The surface this antibody Fv covers on the Rieske (2Fe-2S) region from Rhodospirillum rubrum is mostly loop, mixing hydrophobic and charged side chains, with arginines on nearby strands. All structures and outcomes here come from a computer model, and none has been measured.

Target: MAAARSVQALCALADLGDPGARGLRVSDGDGLPLRLVVVRRGQGVFGYVNSCPHNHIPLDFRPDDFFDLDHRYIQCATHGALFLIDSGLCVEGPCKGDRLRPIALSVRDGIVFGEIP

Starting design: VH: DVQLQESGPSLVKPSQTLSLTCSVTGDSIAGDFWSWIRKFPGNRLEYMGYVYDEEYKFYNPSLKSRISITRDTSKNQYYLDLNSVTTEDTATYYCANLYYGYWGQGTLVTVSA VL: DIVLTQSPATLSVTPGNSVSLSCRASQSIGYKLHWYQQKSHESPRLLIKYATQRESGIPSRFRGRGRGTRFRLSINSVETEDFGMYFCQQSARMPLTFGGGTKLEIK

A model of the two together, with the target as the first chain:
């Protein structure tokens, strides 16, 4: 049986920088903790499960630190893998070719909502 | 509120293994990064490494194969083992969770014959 | 390893005056530089994260500036509780590294 999805309010759009990223912890459809990351760049907001596809540990070693030095990529803090912000595709590092697991986002009345699995 | 407390011997002889325990109360250690940091005489700080789980850890290359960091989630503790110590390993040892900014109070370990 | 060089090693100041502490990185670390205070017999206390962001509860007299390889911590109107050691720390690359520290002491 597939787990039911729920739409949850995640954060205010204004609380994200541009470019900006924020880590969040939510409960999934089974009541288990799930780490997410919301990334803003220009007009786009992008959501992913905060888990490196290589080793399944969080991308940020310190809170909300998800970018490379130039804010061009999402970067895994533990081994430096680089991911495209708008697709989650790994373009450099041990998981090259893999992807971050996406979370569908929508923005309404300045609030970012996510479809939680 | 989360608290970290280091425990272990304050005196270790050269060539022995330095073993310390960090006891964590107020939250589970599962699913987070747990670090060891030491401060030498003269105020130099060194990041030693972290444990995330049994598979994923980081050790500072300066410590090579001398260091091991492990955890026991049933006791909510994590551990430092530093092998083959010398007097240069005399330092105050801190356990820490740098994500949330939690530090233990530190424990001085002296390596002396 | 990324080397952080702090200067001066010791800074003597009369309470009420202002000071500025320097931290230089051996390579660019972007904004990923943090400042800690450590008083005698205490654990390090995070003051400034990501070069400029004061941690909650830190007085506004503490201000961080810089990006890349050059960073400064300013303390306006130093108070008696400010004396102690100050360390910069980078989080751009593992292993995390600390500067050698600046001792702020009463003149």
């Amino acid at each position: 049986m597939a787990a039911a999805r729920s739409v949850q309010a995640l954060c205010a759009l204004a609380d994200l920088g541009d470019p900006g990223a924020r880590g969040l912890r939510v409960s999934d459809g089974d009541g288990l903790p799930l780490r997410l990351v919301v990334v803003r760049r220009g007009q786009g907001v992008f959501g992913y499960v905060n888990s490196c596809p290589h080793n399944h540990i969080p991308l940020d070693f310190r809170p909300d630190d998800f970018f490379d030095l130039d804010h061009r990529y999402i970067q895994c803090a533990t081994h430096g893998a680089l991911f495209l912000i708008d697709s989650g595709l790994c373009v450099e590092g041990p998981c090259k070719g893999d992807r971050l697991r996406p979370i569908a986002l929508s923005v309404r009345d300045g609030i970012v909502f996510g479809e939680i699995p | 509120d989360v608290q970290l407390q280091e425990s272990g011997p304050s005196l270790v002889k050269p060539s022995q293994t330095l073993s310390l325990t960090c006891s964590v109360t107020g939250d589970s250690i599962a699913g987070d990064f747990w670090s060891w940091i030491r401060k030498f005489p003269g105020n130099r700080l060194e990041y030693m490494g972290y444990v995330y789980d049994e598979e994923y850890k980081f050790y500072n290359p300066s410590l090579k194969s001398r260091i091991s960091i492990t955890r026991d989630t049933s006791k909510n503790q994590y551990y430092l083992d530093l092998n083959s110590v010398t007097t240069e390993d005399t330092a105050t040892y801190y356990c820490a969770n740098l994500y949330y900014g939690y530090w233990g109070q530190g424990t001085l370990v002296t390596v002396s014959a | 390893d990324i080397v952080l060089t702090q200067s001066p090693a010791t800074l003597s100041v009369t309470p009420g005056n202002s000071v500025s502490l320097s931290c230089r990185a051996s390579q660019s670390i972007g904004y990923k530089l943090h400042w800690y205070q450590q008083k005698s017999h205490e654990s390090p206390r995070l003051l400034i994260k990501y070069a400029t962001q004061r941690e909650s509860g830190i007085p506004s007299r503490f201000r961080g500036r810089g990006r890349g390889t050059r960073f400064r911590l300013s303390i306006n109107s130093v108070e008696t509780e400010d004396f102690g050691m100050y360390f910069c720390q980078q989080s751009a690359r593992m292993p995390l590294t600390f500067g050698g520290g600046t001792k702020l002491e009463i003149k």

Numbering is sequential along each chain. Binder residues are marked VH or VL, and unmarked residues are the target's. At the start, VH aromatics cover I57, P58 and F61, VH D32 pairs with R25 and R35, and VL faces R62, D65 and L69. Each round modifies the working design, the best so far, and is compared with it.

Round 1 tries VH S35F, which is predicted to be very harmful. The serine only grazes F61, and with phenylalanine the model cannot place the binder reliably. There is probably too little room for a ring.

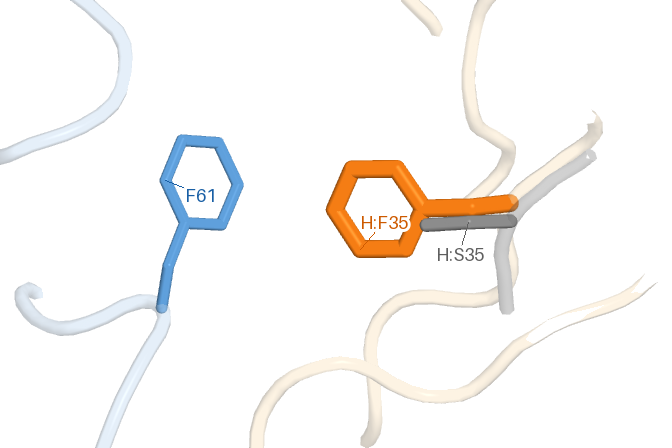
VH S35F beside F61, with the old side chain gray, the new one orange and target residues blue. The close-ups each come from a single predicted structure, whose polar contacts are dashed; some don't hold up in repeat predictions, and the text doesn't count them.

With VH Y100F, round 2 ranks far lower. The tyrosine hydrogen-bonds to R25, and the variant has no dependable binding mode. Since only the hydroxyl is removed, that polar group appears to matter.

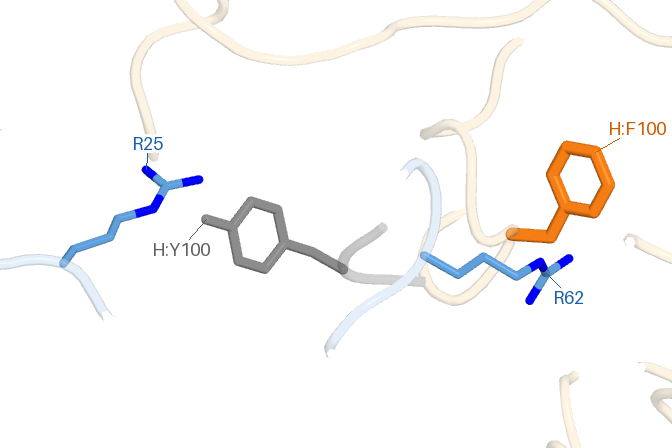
VH Y100F near R25 and R62, overlaid on the earlier pose.

VL K32I, in round 3, is predicted to diminish binding sharply. The lysine lies against D65 and L69, forms a salt bridge with D65 and hydrogen-bonds to the F67 backbone. Isoleucine can make neither polar interaction, which may explain why its complex is uncertain.

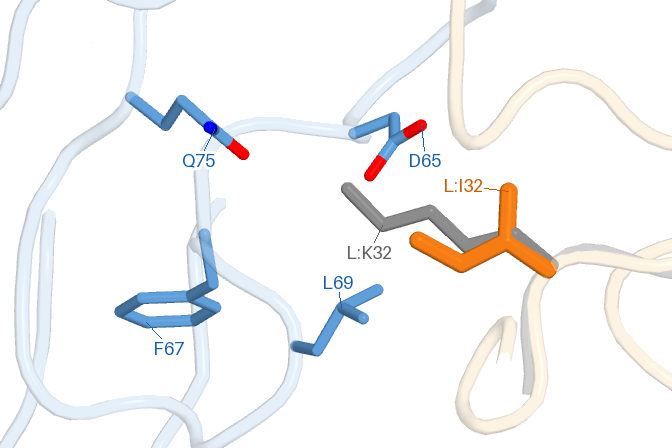
VL K32I near D65, F67 and L69, overlaid on the earlier pose.

Round 4 combines VL G30W, VL K32F and VL H34D, and the modelled interface deteriorates badly. The original residues respectively skim L69, bridge to D65 and rest against R62. No credible complex emerges. Losing the lysine could suffice, but the three effects cannot be separated.

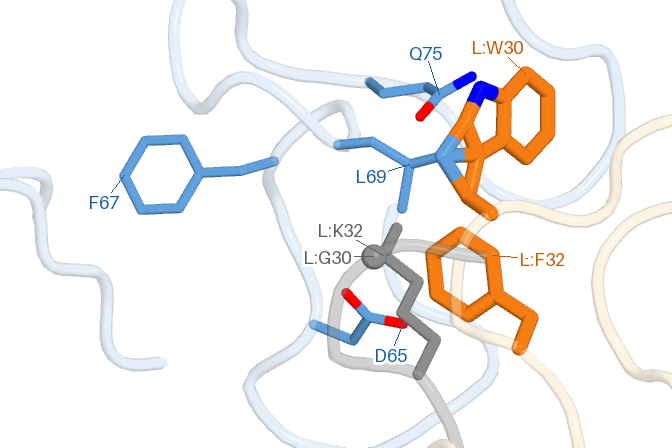
VL K32F and VL G30W with D65, F67 and L69.

VH Y50H and VH Y52L make round 5 much less likely to bind, by the model. The first tyrosine covers F61, the second I57 and P58. The variant's placement is unresolved, perhaps because smaller side chains cover this hydrophobic patch poorly.

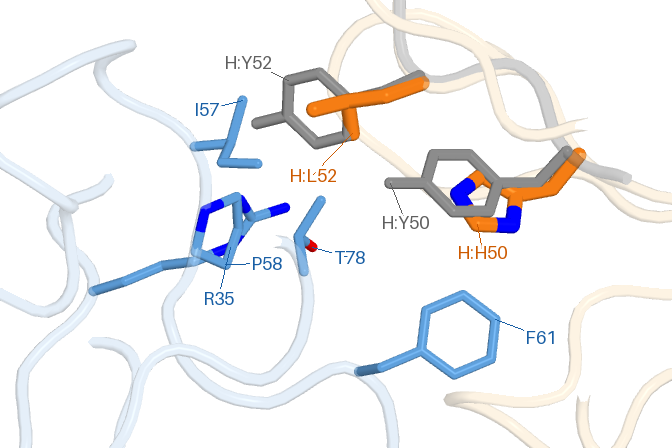
VH Y52L and VH Y50H with I57, P58 and F61.

In round 6, VH Y50F, VH Y99W and VL S28V together rank far lower. VH Y50 contacts F61, and VL S28 hardly reaches L69. VH Y99 runs along D60 through P63 and hydrogen-bonds to D60. Tryptophan may fit that stretch badly, though there is no trustworthy structure to single it out.

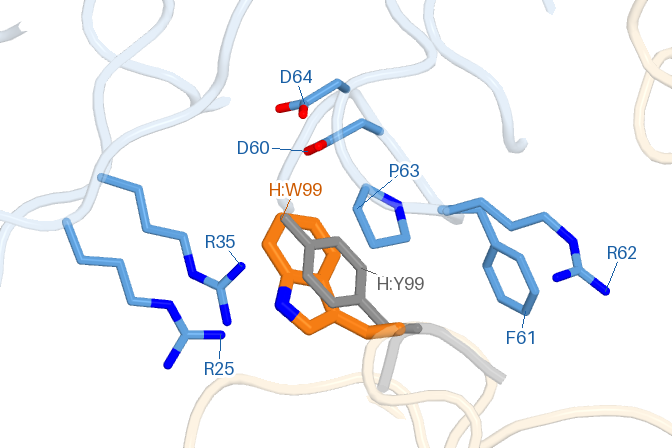
VH Y99W beside D60, F61, R62 and P63.

Round 7 pairs VH F33H with VL Y31R and is predicted to be strongly harmful. The phenylalanine nestles among I57, P58, F61 and T78, while the tyrosine touches H71 and hydrogen-bonds to D65. The model settles on no clear arrangement. Polar histidine plausibly suits the hydrophobic site less well, but either substitution could be responsible.

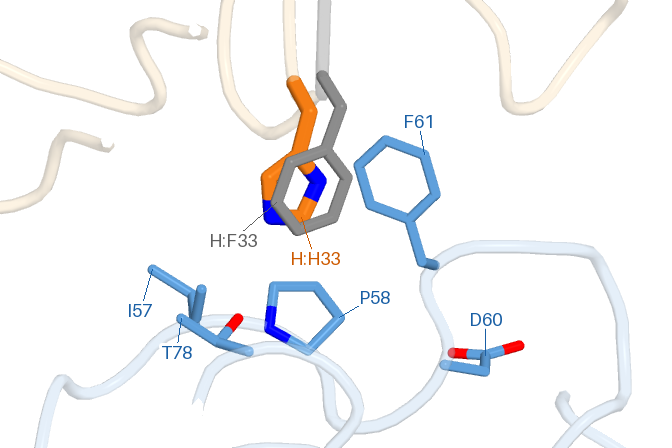
VH F33H among I57, P58, F61 and T78.

For VH G31N with VL S91F, in round 8, predicted binding falls steeply. The glycine's backbone hydrogen-bonds to R35, and the serine brushes R62 and D65. Strain at the former or crowding at the latter could account for the lack of a convincing complex.

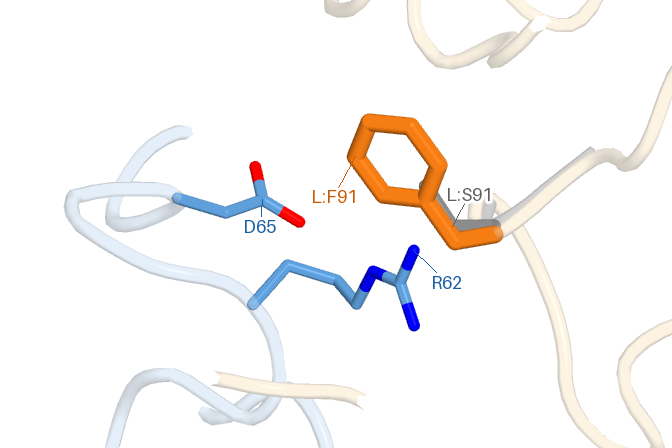
VL S91F near R62 and D65.

Round 9 brings VH K57T and VL M94F, which are predicted to boost binding greatly, and both enter the working design. VH position 57 makes no lasting contact with either residue. The methionine touches F61, whereas phenylalanine reaches T78 as well. A broad ring filling out the hydrophobic patch is the likelier explanation, although neither substitution is tested alone.

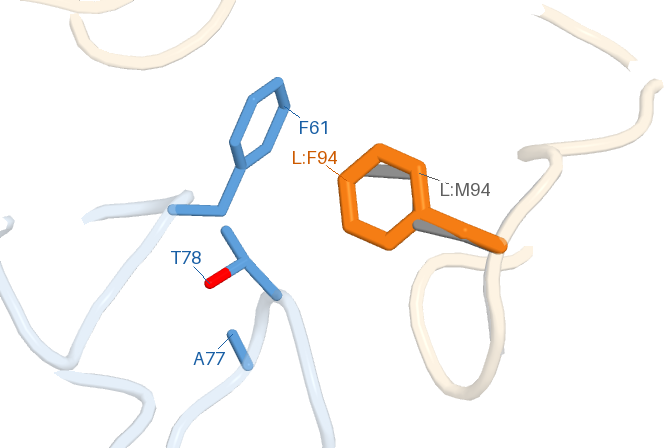
VL M94F with F61, A77 and T78.

VH Y99V plus VL K32R ranks far lower in round 10, with the binding mode left undetermined. Valine is too short to reproduce the tyrosine's reach along F61, R62 and P63. Arginine keeps the lysine's charge, but its wider tip may not fit between D65 and the F67 backbone. Either could be costly.

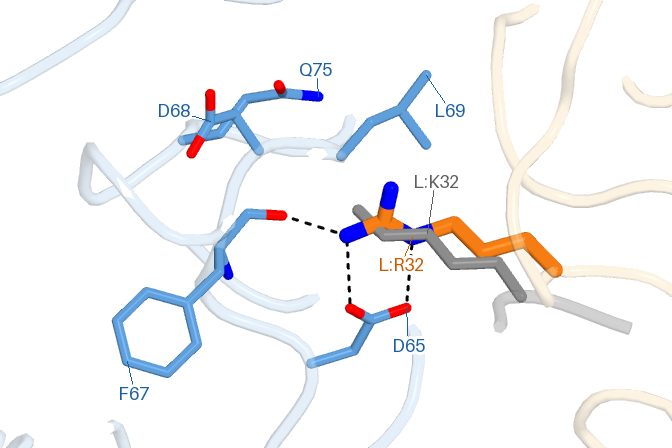
VL K32R near D65, F67 and L69.

The modelled interface deteriorates severely with VH Y50E, VH L98I and VH Y99F in round 11. All three original residues touch F61, and VH Y50 now meets T78 too. Although no reliable structure is available, placing a carboxylate against this hydrophobic surface is one plausible cost.

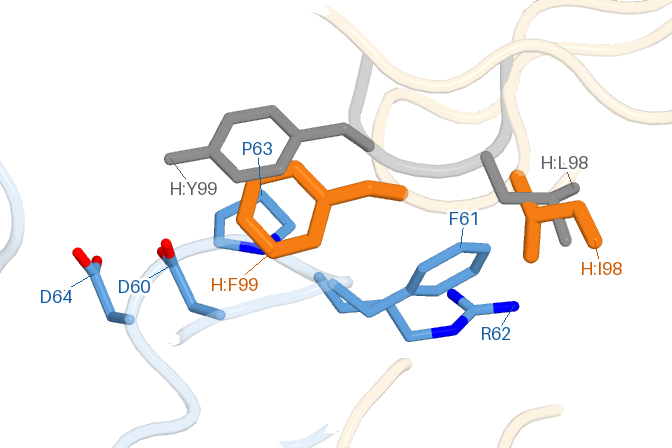
VH Y99F and VH L98I near D60, F61 and R62, overlaid on the earlier pose.

Round 12 makes the single substitution VH Y56N, which is predicted to be helpful and is carried forward. Like the tyrosine, asparagine lies against N55 and I57, but it adds a hydrogen bond to N55. A compact amide seems to match this polar edge better than a large ring.

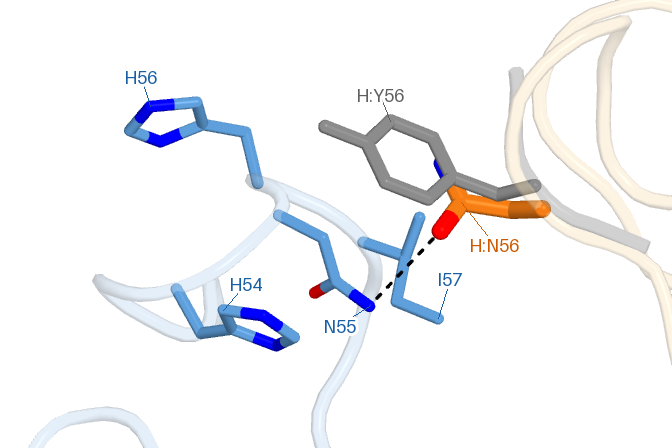
VH Y56N beside N55, H56 and I57.

With VH Y50M and VH Y99F, round 13 is far less likely to bind, by the model. Methionine keeps F61 but loses T78. Phenylalanine retains the packing along F61 to P63, with a backbone hydrogen bond to F61 in place of the bond to D60. Elsewhere, VH L98 and VL F94 leave F61, while VH F58 moves onto I57 and T78, and VL R67 bonds to the L69 backbone. These gains apparently cannot offset the loosened enclosure of F61.

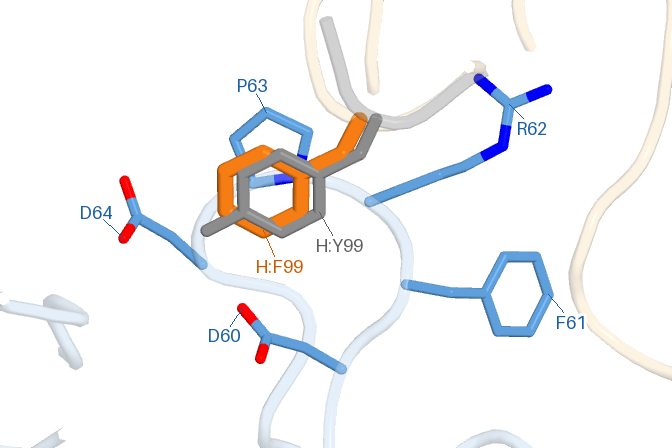
VH Y99F along D60, F61, R62 and P63.

VH F58Y, in round 14, is predicted to be harmless but no better, so it is not kept. Neither ring engages the target consistently, and the added hydroxyl finds no partner there.

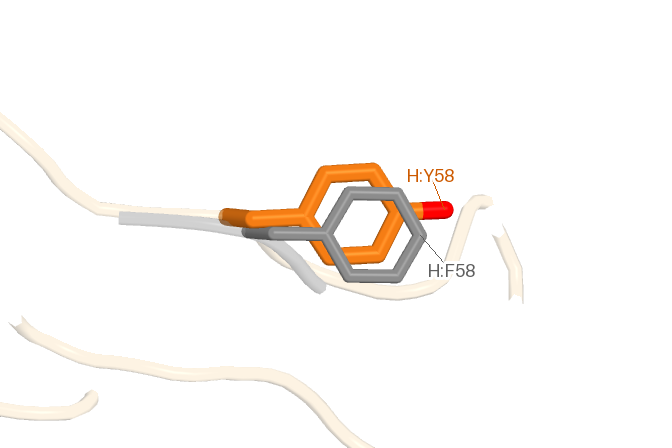
VH F58Y, with no target residue close enough to draw.

Round 15 introduces VH G101E, VL I29V and VL Y31T. It ranks higher and becomes the working design. Where glycine had no stable contact, glutamate forms a salt bridge with R62. Valine skims L69 as isoleucine did, and threonine gives up the contact with H71. VH Y99 also loses its bond to D60 and its packing on F61, so these appear dispensable here. The new charge pair probably drives the gain, but it is not isolated.

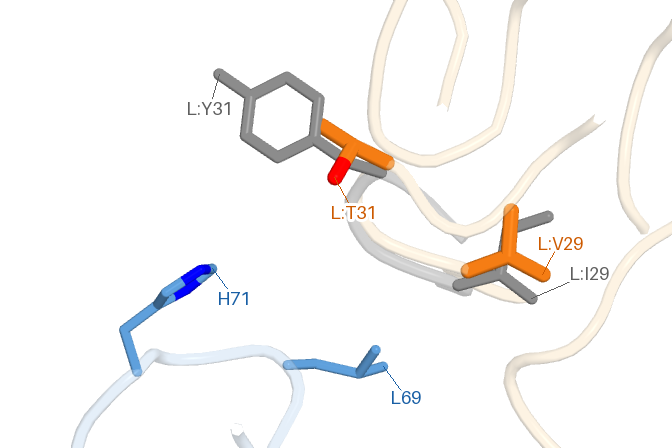
VL Y31T and VL I29V near L69 and H71.

Predicted binding is essentially unchanged by VH Y52F in round 16, and the tyrosine stays. Both rings cover I57 and P58, suggesting that the aromatic face does the work and the hydroxyl adds little.

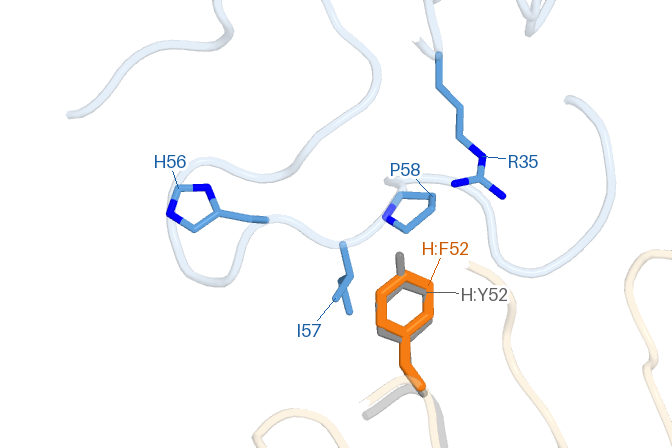
VH Y52F against I57 and P58.

In round 17, VH Y50T, VL K32D and VL Y50I are predicted to diminish binding heavily. Threonine holds F61 but not T78. Aspartate replaces the salt bridge to D65 with a presumably repulsive pair of negative charges. Isoleucine forfeits the tyrosine's contact with D65 and its hydrogen bond to the P63 backbone. VL F94 also disengages as VH F58 comes onto I57, T78 and H79, so the damage is hard to apportion.

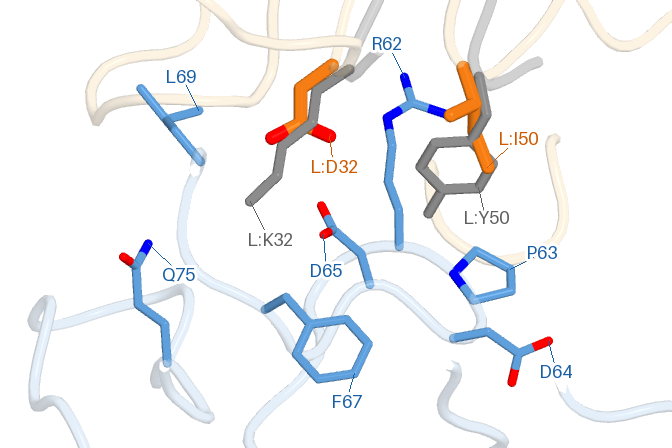
VL K32D and VL Y50I near P63, D65 and F67.

VH F33L, VH Y100E and VL F94I leave round 18 ranked far lower. Leucine and isoleucine each retain only F61, giving up the rings' wider coverage. Glutamate turns the hydrogen bond with R25 into a salt bridge, VH Y99 regains D60, and VH N56 shifts its bond to the N55 backbone. The polar gains seem unable to repay the lost packing.

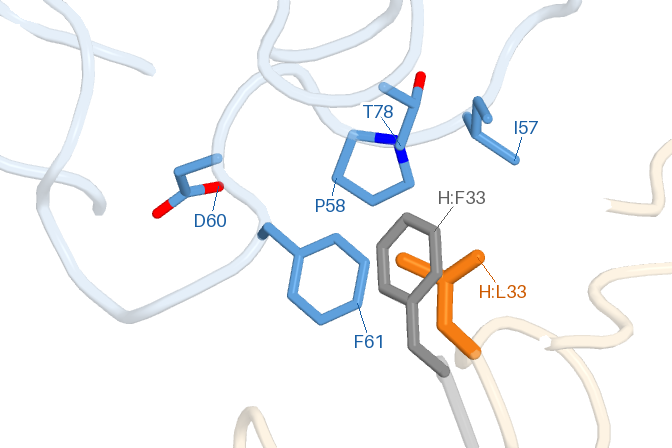
VH F33L among I57, P58, F61 and T78.

The best design overall comes from round 15 and carries VH Y56N, VH K57T, VH G101E, VL I29V, VL Y31T and VL M94F. It ranks far higher than the start, and its interface is predicted with confidence.

Final design: VH: DVQLQESGPSLVKPSQTLSLTCSVTGDSIAGDFWSWIRKFPGNRLEYMGYVYDEENTFYNPSLKSRISITRDTSKNQYYLDLNSVTTEDTATYYCANLYYEYWGQGTLVTVSA VL: DIVLTQSPATLSVTPGNSVSLSCRASQSVGTKLHWYQQKSHESPRLLIKYATQRESGIPSRFRGRGRGTRFRLSINSVETEDFGMYFCQQSARFPLTFGGGTKLEIK

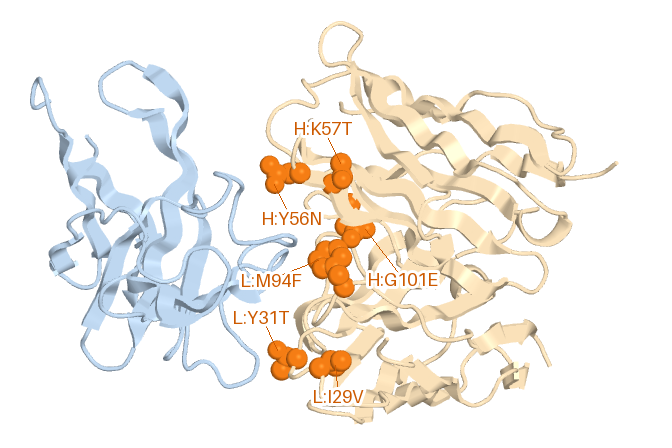
The final complex, with the target pale blue, the binder pale orange and side chains that differ from the start as orange spheres.

The predictions favor a binder that encloses F61 and its neighbors I57, P58 and T78 with aromatic rings at VH 33, VH 50, VH 52 and VL 94, supported by VH L98 and VL L96. Tyrosine and phenylalanine serve about equally at VH 52, and VH Y99 supplies a ring along R62 and P63.

Around this core, the model prefers well-matched polar groups: asparagine at VH 56 for N55, tyrosine at VH 100 for R25, and lysine at VL 32 for D65 and the F67 backbone. The best design also meets R62 with VH E101, VL Y36 and VL Q89, R25 and R35 with VH D32, and the P63 backbone with VL Y50. The clearest things to avoid are a bulky ring at VH 35, loss of the VH Y100 hydroxyl and a hydrophobic replacement for VL K32. Combined substitutions also argue against negative charge beside D65, and against shrinking or charging the side chains around F61.